The target is a globin domain-containing protein from Sphingomonadaceae.

Target sequence: MTPHQINLVKTTFVYALPISDAVAADFYDRLFAACPHLRKLFAMDMTAQRQKLMMTLTAIVADLDNLDQLVPMVAELARRHVGYGARDEHYAPVGAALVETLRNALGPRFTSDVEAAWGAAYGLLSSAMIQATRKAA

Starting antibody Fv, with each chain numbered sequentially: VH: EVQLVESGGGLVQPGGSLRLSCAASGFTISSHWIHWVRQAPGKGLEWVASIDAKYGRTYYADSVKGRFTISADTSKNTAYLQMNSLRAEDTAVYYCARLGPDLYFAYWGQGTLVTVSS VL: DIQMTQSPSSLSASVGDRVTITCRASQSIKIALAWYQQKPGKAPKLLIYSATNLQSGVPSRFSGSRSGTDFTLTISSLQPEDFATYYCQQIYSIVFTFGQGTKVEIK

Predicted complex (target, then binder):
């Protein structure tokens, strides 16, 4: 990721924070539409899960320019998701749901440069999570 | 060089209709949001509408919702503002604009005047 | 909607004067603020983005600053070409809003 891309991700994430619960709700709606079988892995009350999602995204975004902090956090996230039943093929639908959620939440602020920056951030995250799960095997 | 050129302004009676065009060059409108911002004579700037031509998403200011329709023709690299049920308060210079790489309006057209008068 | 309140609505100053224009947001917008210059008969021109960053090609006598929800555009030494109206604008919310404008007249 370039420094400009890191800045775009950090800046636009701040724009999503005032509506963070709605952002998280939209994300899970899109994820479960794409992957209905994943719904069974989650509680009926999604309030805590939406909060956990936004806290996790906040931590990841804060450390995008700090790999020493980011890599251990991502590895722990990856281990927890395997325990919940997440598989490698789920990272593409998750990425698509995230991008579409941010497109909806950010509106005109979700430019092609912003989309590319979030795509790069998610590519970094998903690659690191996949590698962490393969090493654990 | 990024350029935006508005056209289609003119005199129209209240309740009438008018369609504005924003011809883009130096970039493709399928890759960027296009915005309309208006300015009544002697007054400030007001955002009116935005379109993402690639995904067909539109946003409108409350003052124009239901009366104005923003659209795009990617084959002509042109955005449009269809203005219906025009009122005297719609009298303004209408600019089309695009965000720059740092997310603020770096690119503007020169504007087209719409006068709504009986 | 986020209201942007500019002050003053107009001012007169001499060439060489330091000019300060203020914009206050009705809520926190972090640094999501721009300043535009508009000369009569022309489109607005971006001067400052993200509250403090000078747009390319803009003279260094222009500067922006922030204190909470109060934002300031400063012209350190007013020049004849700075006769214009200045607008602040927030991009923090999906509904973009501008200040009412400040007209700067050269004495």
């Amino acid at each position: 990721m370039t420094p400009h891309q890191i800045n775009l991700v950090k800046t636009t994430f701040v724009y999503a924070l005032p509506i963070s619960d709605a952002v998280a709700a939209d994300f899970y709606d899109r994820l479960f539409a794409a992957c209905p079988h994943l719904r069974k892995l989650f509680a009926m009350d999604m309030t805590a899960q939406r909060q956990k999602l936004m806290m996790t995204l906040t931590a990841i975004v804060a450390d995008l320019d700090n790999l020493d902090q980011l890599v251990p956090m991502v590895a722990e996230l990856a281990r927890r998701h395997v325990g919940y039943g997440a598989r490698d093929e789920h990272y593409a639908p998750v990425g698509a749901a995230l991008v579409e959620t941010l497109r909806n939440a950010l509106g005109p602020r979700f430019t092609s440069d912003v989309e590319a920056a979030w795509g790069a951030a998610y590519g970094l995250l998903s690659s690191a999570m996949i590698q962490a799960t393969r090493k654990a095997a | 060089e990024v350029q935006l050129v508005e056209s289609g302004g003119g005199l129209v009676q209240p309740g009438g209709s008018l369609r504005l065009s924003c011809a883009a060059s130096g970039f493709t409108i399928s890759s960027h949001w296009i915005h309309w911002v208006r300015q009544a004579p002697g007054k400030g700037l007001e955002w009116v509408a935005s379109i993402d031509a690639k995904y067909g998403r539109t946003y409108y200011a409350d003052s124009v919702k239901g009366r104005f329709t923003i659209s795009a023709d990617t084959s002509k690299n042109t955005a449009y503002l269809q203005m219906n049920s025009l009122r005297a308060e719609d009298t303004a210079v209408y600019y089309c604009a695009r965000l720059g790489p740092d997310l603020y309006f770096a690119y503007w057209g020169q504007g087209t005047l719409v006068t709504v008068s009986s | 909607d986020i209201q942007m309140t500019q002050s003053p609505s107009s001012l007169s100053a001499s060439v060489g004067d330091r000019v300060t224009i203020t914009c206050r947001a009705s809520q926190s917008i972090k640094i999501a603020l721009a300043w535009y210059q508009q000369k009569p008969g022309k489109a607005p021109k971006l001067l400052i983005y993200s509250a403090t960053n000078l747009q390319s090609g803009v003279p260094s006598r222009f500067s922006g600053s922030r204190s909470g929800t109060d934002f300031t555009l400063t012209i350190s030494s007013l020049q004849p070409e700075d006769f214009a109206t200045y607008y602040c604008q927030q991009i923090y919310s999906i509904v973009f809003t501008f200040g009412q404008g400040t007209k700067v007249e050269i004495k």

All structures and binding effects described here are computed predictions, not measurements.

What happens when heavy-chain W33F and light-chain A32V are made together? W33 lies against the target's G107 and P108 and hydrogen-bonds to the F110 backbone, while A32 rests on target Y15. The pair is predicted to be damaging, so the starting design stays. No reliable bound arrangement emerges. Phenylalanine lacks tryptophan's hydrogen-bond donor and valine may crowd Y15, but this trial cannot separate the two effects.

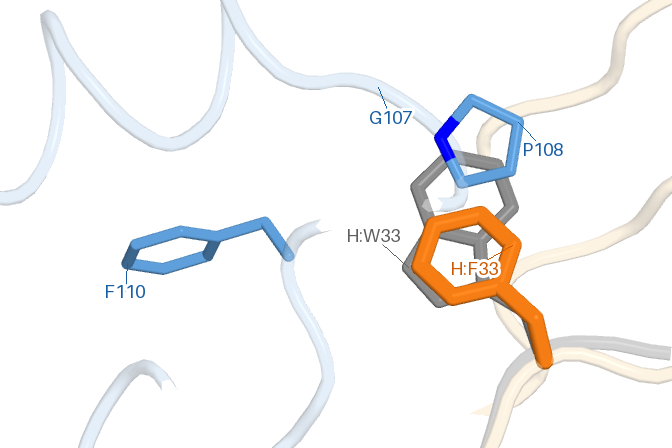
Heavy-chain W33F beside target G107, P108 and F110, with the old side chain gray, the new one orange and target residues blue. Dashes in these pictures mark polar contacts in a single prediction; some don't hold up in repeat predictions, and the text doesn't count them.

How does light-chain Y92F fare, where the tyrosine contacts target Y15 and P18 and its backbone hydrogen-bonds to R109? Predicted affinity rises sharply, making this the best design so far. F92 keeps the same contacts, although heavy-chain H35 loses touch with target P108. The contacts do not explain so large a gain. Possibly the hydroxyl was costly to bury against a largely nonpolar patch.

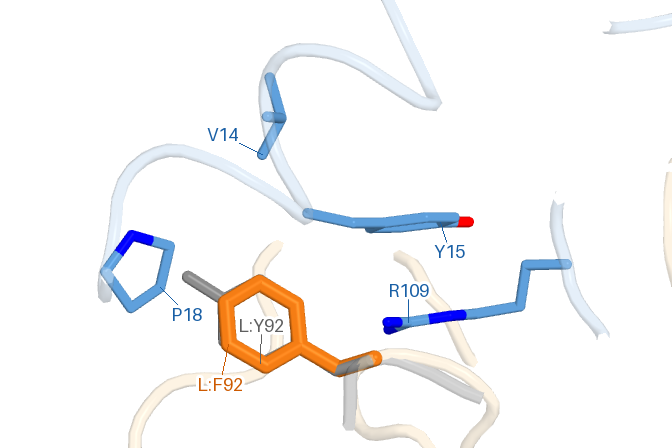
Light-chain Y92F with target V14, Y15, P18 and R109.

What does light-chain I94V do to a side chain that sits against target P108? It is expected to hurt and is not kept. Valine still touches P108, so the contacts offer no clear cause, though a shorter side chain may cover the proline less fully.

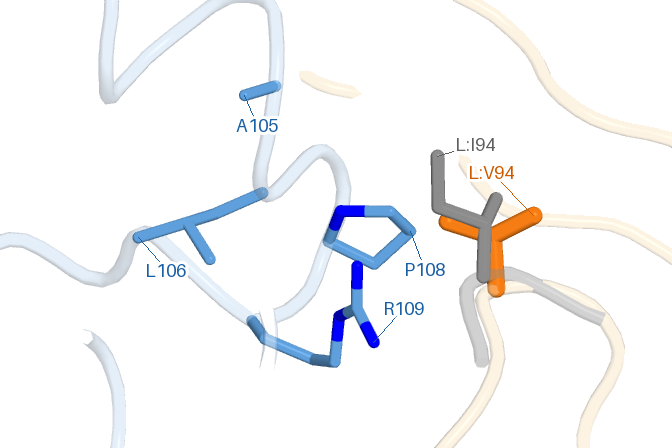
Light-chain I94V near target A105, L106, P108 and R109.

And light-chain I91T? The isoleucine leans on target R109 and hydrogen-bonds to it through the backbone. Predicted affinity falls, so I91 stays. Threonine only grazes Y15 and R109, and the hydrogen bond is gone. A smaller, more polar side chain probably gives this part of the CDR-L3 loop less support.

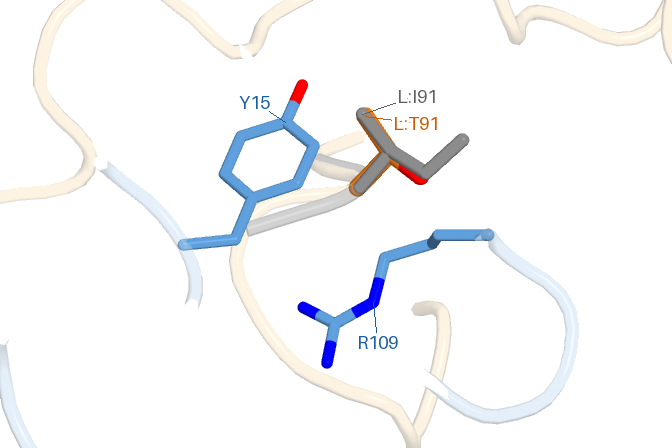
Light-chain I91T with target Y15 and R109.

What follows from light-chain F92G, which removes the ring lying on target Y15 and P18? The mutation is predicted to be damaging and is dropped. Glycine keeps the backbone hydrogen bond to R109 but loses the packing. Heavy-chain Y55 and Y104 gain hydrogen bonds to target E115 and Y15, respectively, yet these apparently cannot replace the ring's nonpolar surface.

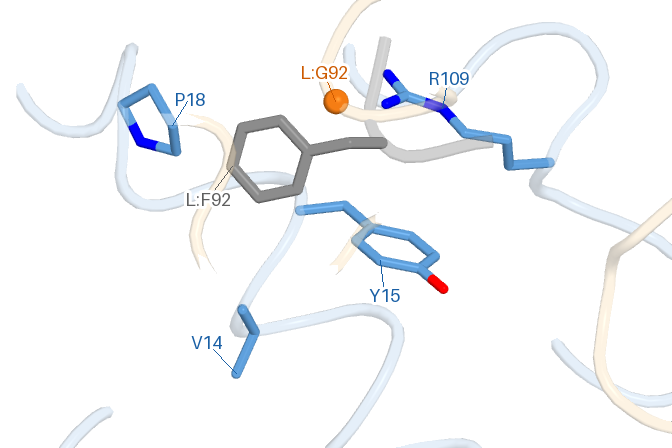
Light-chain F92G alongside target V14, Y15, P18 and R109.

How does the design respond to heavy-chain L103H, at a CDR-H3 leucine nestled against target L8, T111 and V114? Predicted affinity falls steeply, and the leucine is retained. The variant has no dependable modelled placement on the target. Histidine's polar ring may be a poor match for these mostly hydrophobic neighbors.

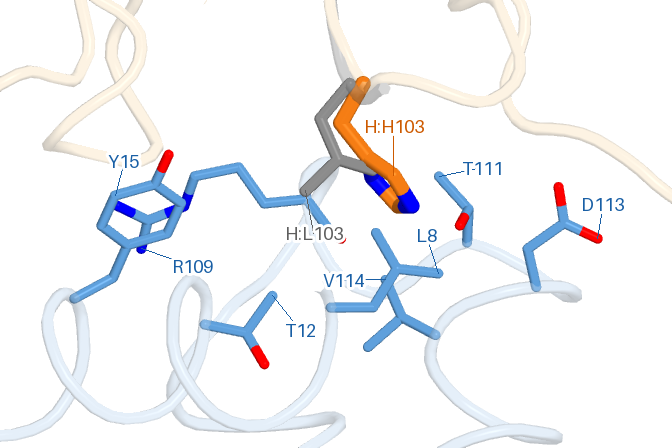
Heavy-chain L103H, laid onto the earlier design's pose, with target residues including L8, T111 and V114.

What about heavy-chain Y55D, replacing a tyrosine that both stacks against and hydrogen-bonds to target R103? This is expected to hurt, and the best design so far is unchanged. Aspartate hardly reaches R103. Neighboring heavy-chain K54 gains a salt bridge to target E115 but also comes close to the positive R103. That repulsion, or the new negative charge in the vicinity of E115, could account for the loss.

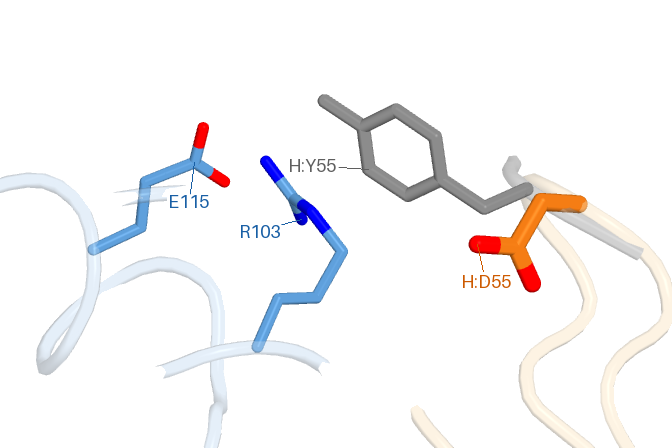
Heavy-chain Y55D with target R103 and E115.

What comes of combining heavy-chain L99M and P101L? L99 only brushes target P108 and T111, while the P101 backbone hydrogen-bonds to target H4. Together they are predicted to be severely damaging, and neither is kept. No convincing complex is obtained. Removing proline could loosen the shape of CDR-H3, but the methionine may also contribute.

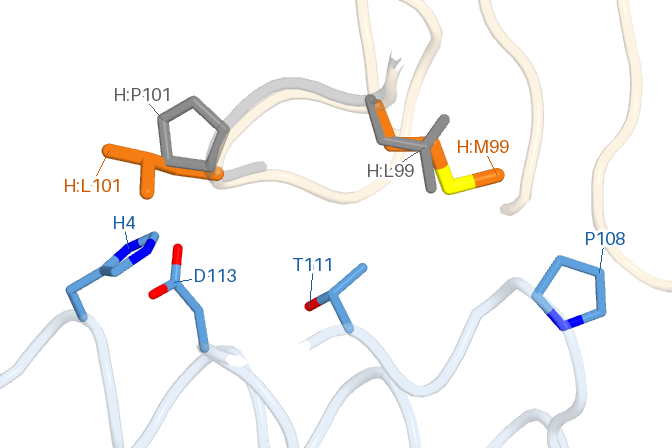
Heavy-chain L99M and P101L with target H4, P108, T111 and D113.

How do heavy-chain L99F and light-chain S93T fare as a pair? L99 makes glancing contact with target P108 and T111, and S93 with R109. The combination is predicted to be advantageous, and both mutations enter the best design so far. F99 now presses on R109 and T111, while T93 still only skims R109. Light-chain I91 gains contact with Y15, and heavy-chain L103 loses its packing on L8, T111 and V114. The larger ring plausibly fills spare room, although neither mutation is tested alone.

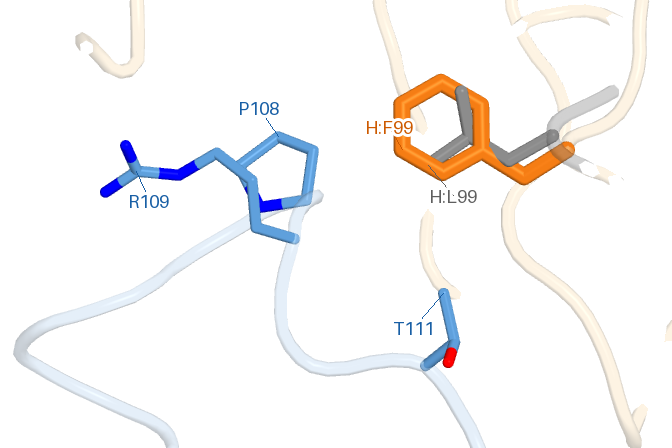
Heavy-chain L99F with target P108, R109 and T111.

What if light-chain K30Y and T93F add aromatic rings where K30 touches target V14 and T93 grazes R109? Predicted affinity falls, so both are discarded. The new residues make much the same contacts as the old, but the interface shifts elsewhere. Heavy-chain W33 switches its hydrogen bond from the F110 backbone to that of G107, heavy-chain S31 loses its bond to S112, and light-chain I91 leaves Y15. Heavy-chain R57 gains contact with N104. One or both rings may nudge the antibody into a poorer fit.

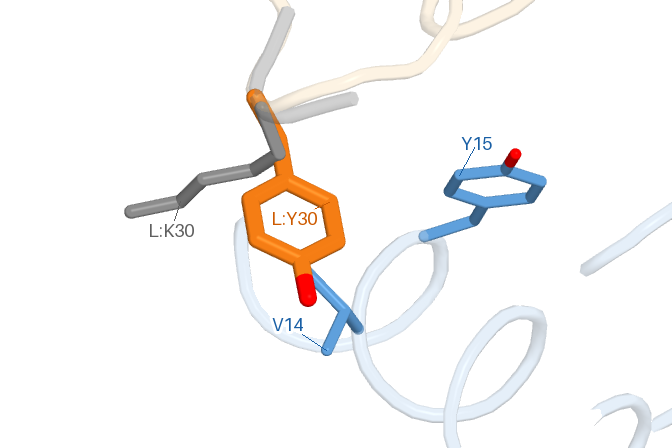
Light-chain K30Y with target V14 and Y15.

What is the effect of light-chain I31T, at a CDR-L1 position with no steady target contact? It is expected to help, and it joins the best design so far. Threonine makes no lasting contact either. In the other chain, heavy-chain Y55 gains a hydrogen bond to target E115, and heavy-chain R57 forms a salt bridge with E100. Any benefit seems indirect, perhaps through loop shape, and the contacts do not reveal how it arises.

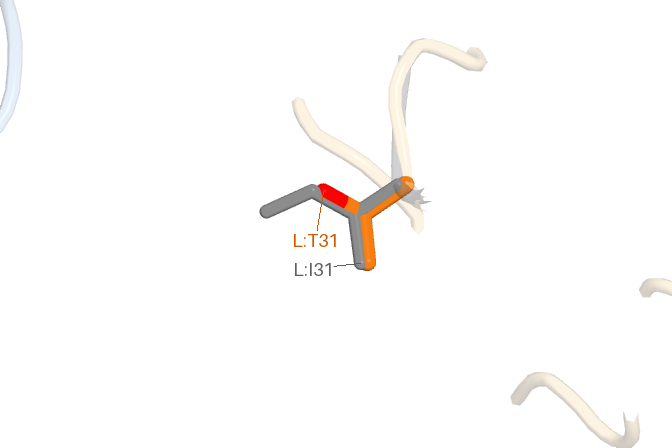
Light-chain I31T, with no target residue close enough to be drawn.

Where does heavy-chain Y55S lead, now that the tyrosine lies on target R103 and hydrogen-bonds to E115? It is predicted to be tolerated, with essentially no change, and is not adopted. Serine makes no steady contact, and the salt bridge from heavy-chain R57 to E100 disappears too. These interactions therefore look dispensable here. The earlier loss with aspartate more likely reflects its charge than the missing ring, though that trial used a different background.

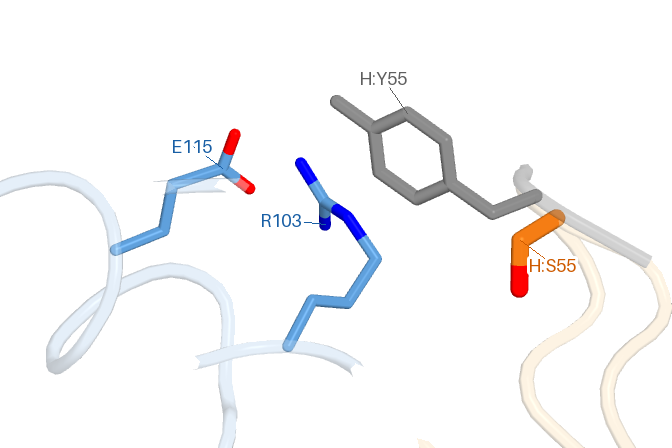
Heavy-chain Y55S with target R103 and E115.

How does heavy-chain R57W play out? The arginine pairs with target E100 and lies along R103, despite their shared positive charge. The mutation is expected to hurt badly, so R57 remains. Tryptophan finds no steady contact with the target. Since the preceding trial lost the salt bridge without apparent cost, the bulky, rigid ring may be the greater problem at a spot that accommodates a flexible, polar side chain.

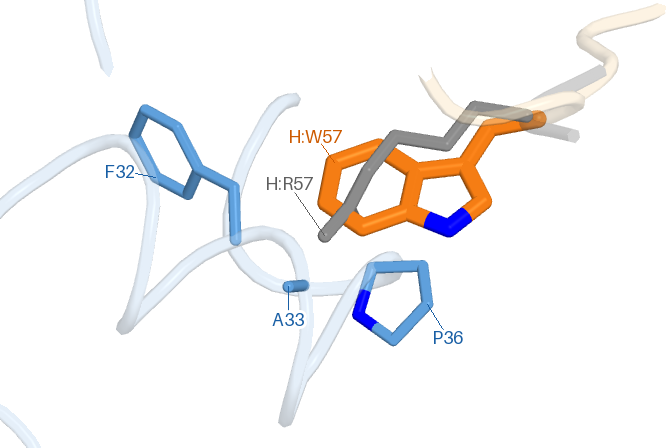
Heavy-chain R57W, with the old binder laid onto the new pose, near target F32, A33 and P36.

What does light-chain F92D do, putting a carboxylate where the ring covers target Y15 and P18 and the backbone bonds to R109? Predicted affinity falls, and F92 is kept. As with glycine, the backbone hydrogen bond survives while the packing vanishes. Heavy-chain W33 again trades F110 for G107, and heavy-chain S50 and Y55 lose contact with P108 and E115, respectively. Heavy-chain R57 gains bonds to the R103 and N104 backbones. Taken together, the variants at position 92 suggest a preference for a nonpolar ring.

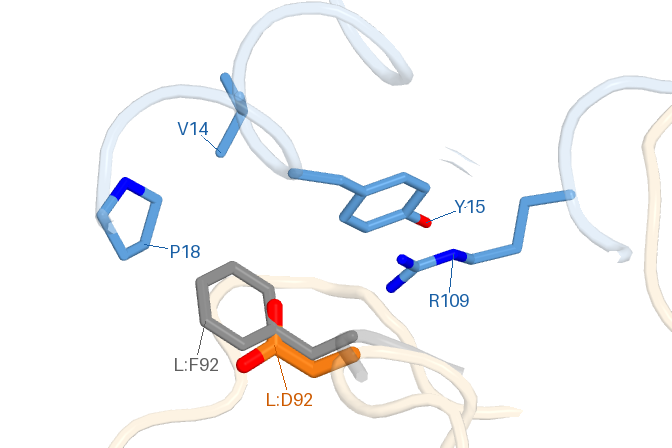
Light-chain F92D with target V14, Y15, P18 and R109.

And light-chain I94K, which swaps the isoleucine on target P108 for a long, charged side chain? This is predicted to be tolerated, leaving the best design so far in place. Lysine still lies against P108 and adds a hydrogen bond to the N104 backbone, while light-chain I91 loses its packing on R109. Gain and loss may cancel. Given the result with valine, reach seems to matter more here than a wholly nonpolar side chain.

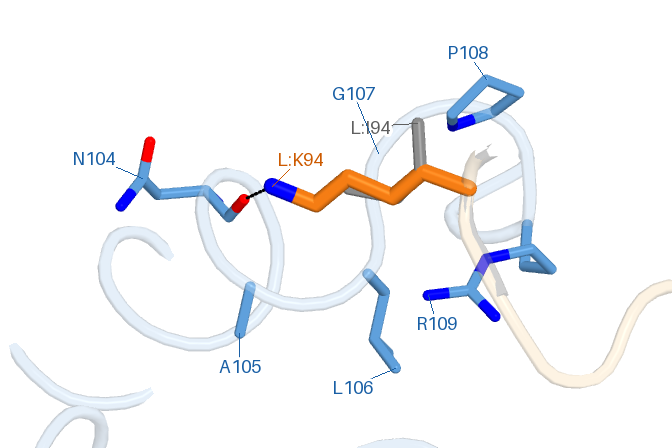
Light-chain I94K beside the target stretch from N104 to R109.

What results from heavy-chain Y104L, where the tyrosine only lightly touches target Y15? It is predicted to be highly damaging and is rejected. Leucine has no steady target contact, heavy-chain P101 loses its backbone hydrogen bond to H4, and light-chain I91 no longer packs against R109. The tyrosine may brace the neighboring loops, which would explain an influence well beyond its direct contact.

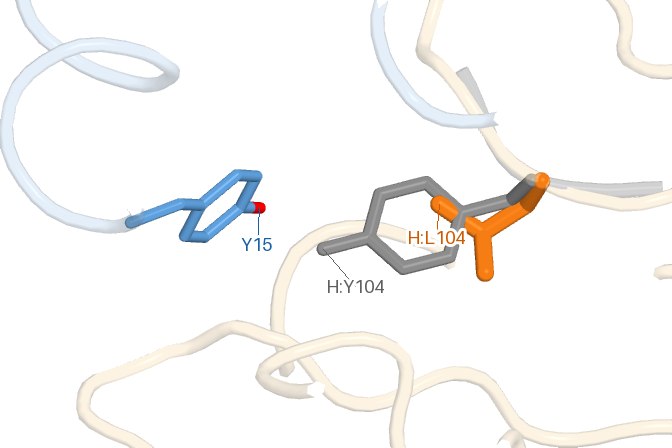
Heavy-chain Y104L with target Y15.

Which design comes out best overall? It carries heavy-chain L99F and light-chain I31T, Y92F and S93T. Its predicted affinity is far above that of the starting design, and its interface is modelled with confidence.

Final sequence: VH: EVQLVESGGGLVQPGGSLRLSCAASGFTISSHWIHWVRQAPGKGLEWVASIDAKYGRTYYADSVKGRFTISADTSKNTAYLQMNSLRAEDTAVYYCARFGPDLYFAYWGQGTLVTVSS VL: DIQMTQSPSSLSASVGDRVTITCRASQSIKTALAWYQQKPGKAPKLLIYSATNLQSGVPSRFSGSRSGTDFTLTISSLQPEDFATYYCQQIFTIVFTFGQGTKVEIK

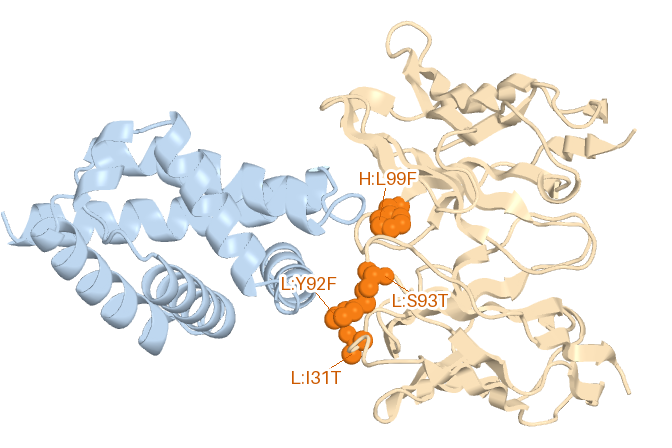
The whole final complex, with the target pale blue, the binder pale orange and the side chains that differ from the start shown as orange spheres.

So what does this target want from a binder? The predictions favor enclosing its G107 to T111 loop with aromatic and hydrophobic side chains: heavy-chain W33, Y59 and F99, and light-chain I91 and F96. Light-chain position 94 appears to need enough length to cover P108, with isoleucine or lysine serving. Over target Y15 and P18, phenylalanine is the preferred residue tried at light-chain position 92. Hydrogen bonds tie light-chain 91 and 92 to R109, heavy-chain W33 and S31 to F110 and S112, and heavy-chain P101 and D102 to H4.

The predictions also favor keeping a flexible arginine at heavy-chain 57, leucine at heavy-chain 103, tyrosine at heavy-chain 104 and threonine at light-chain 31, even though the last three make little or no direct contact in the final model. They argue against shrinking light-chain 91, 92 or 94, and against aspartate at light-chain 92 or heavy-chain 55. Histidine at heavy-chain 103, leucine at heavy-chain 104 and tryptophan at heavy-chain 57 carry especially large predicted costs.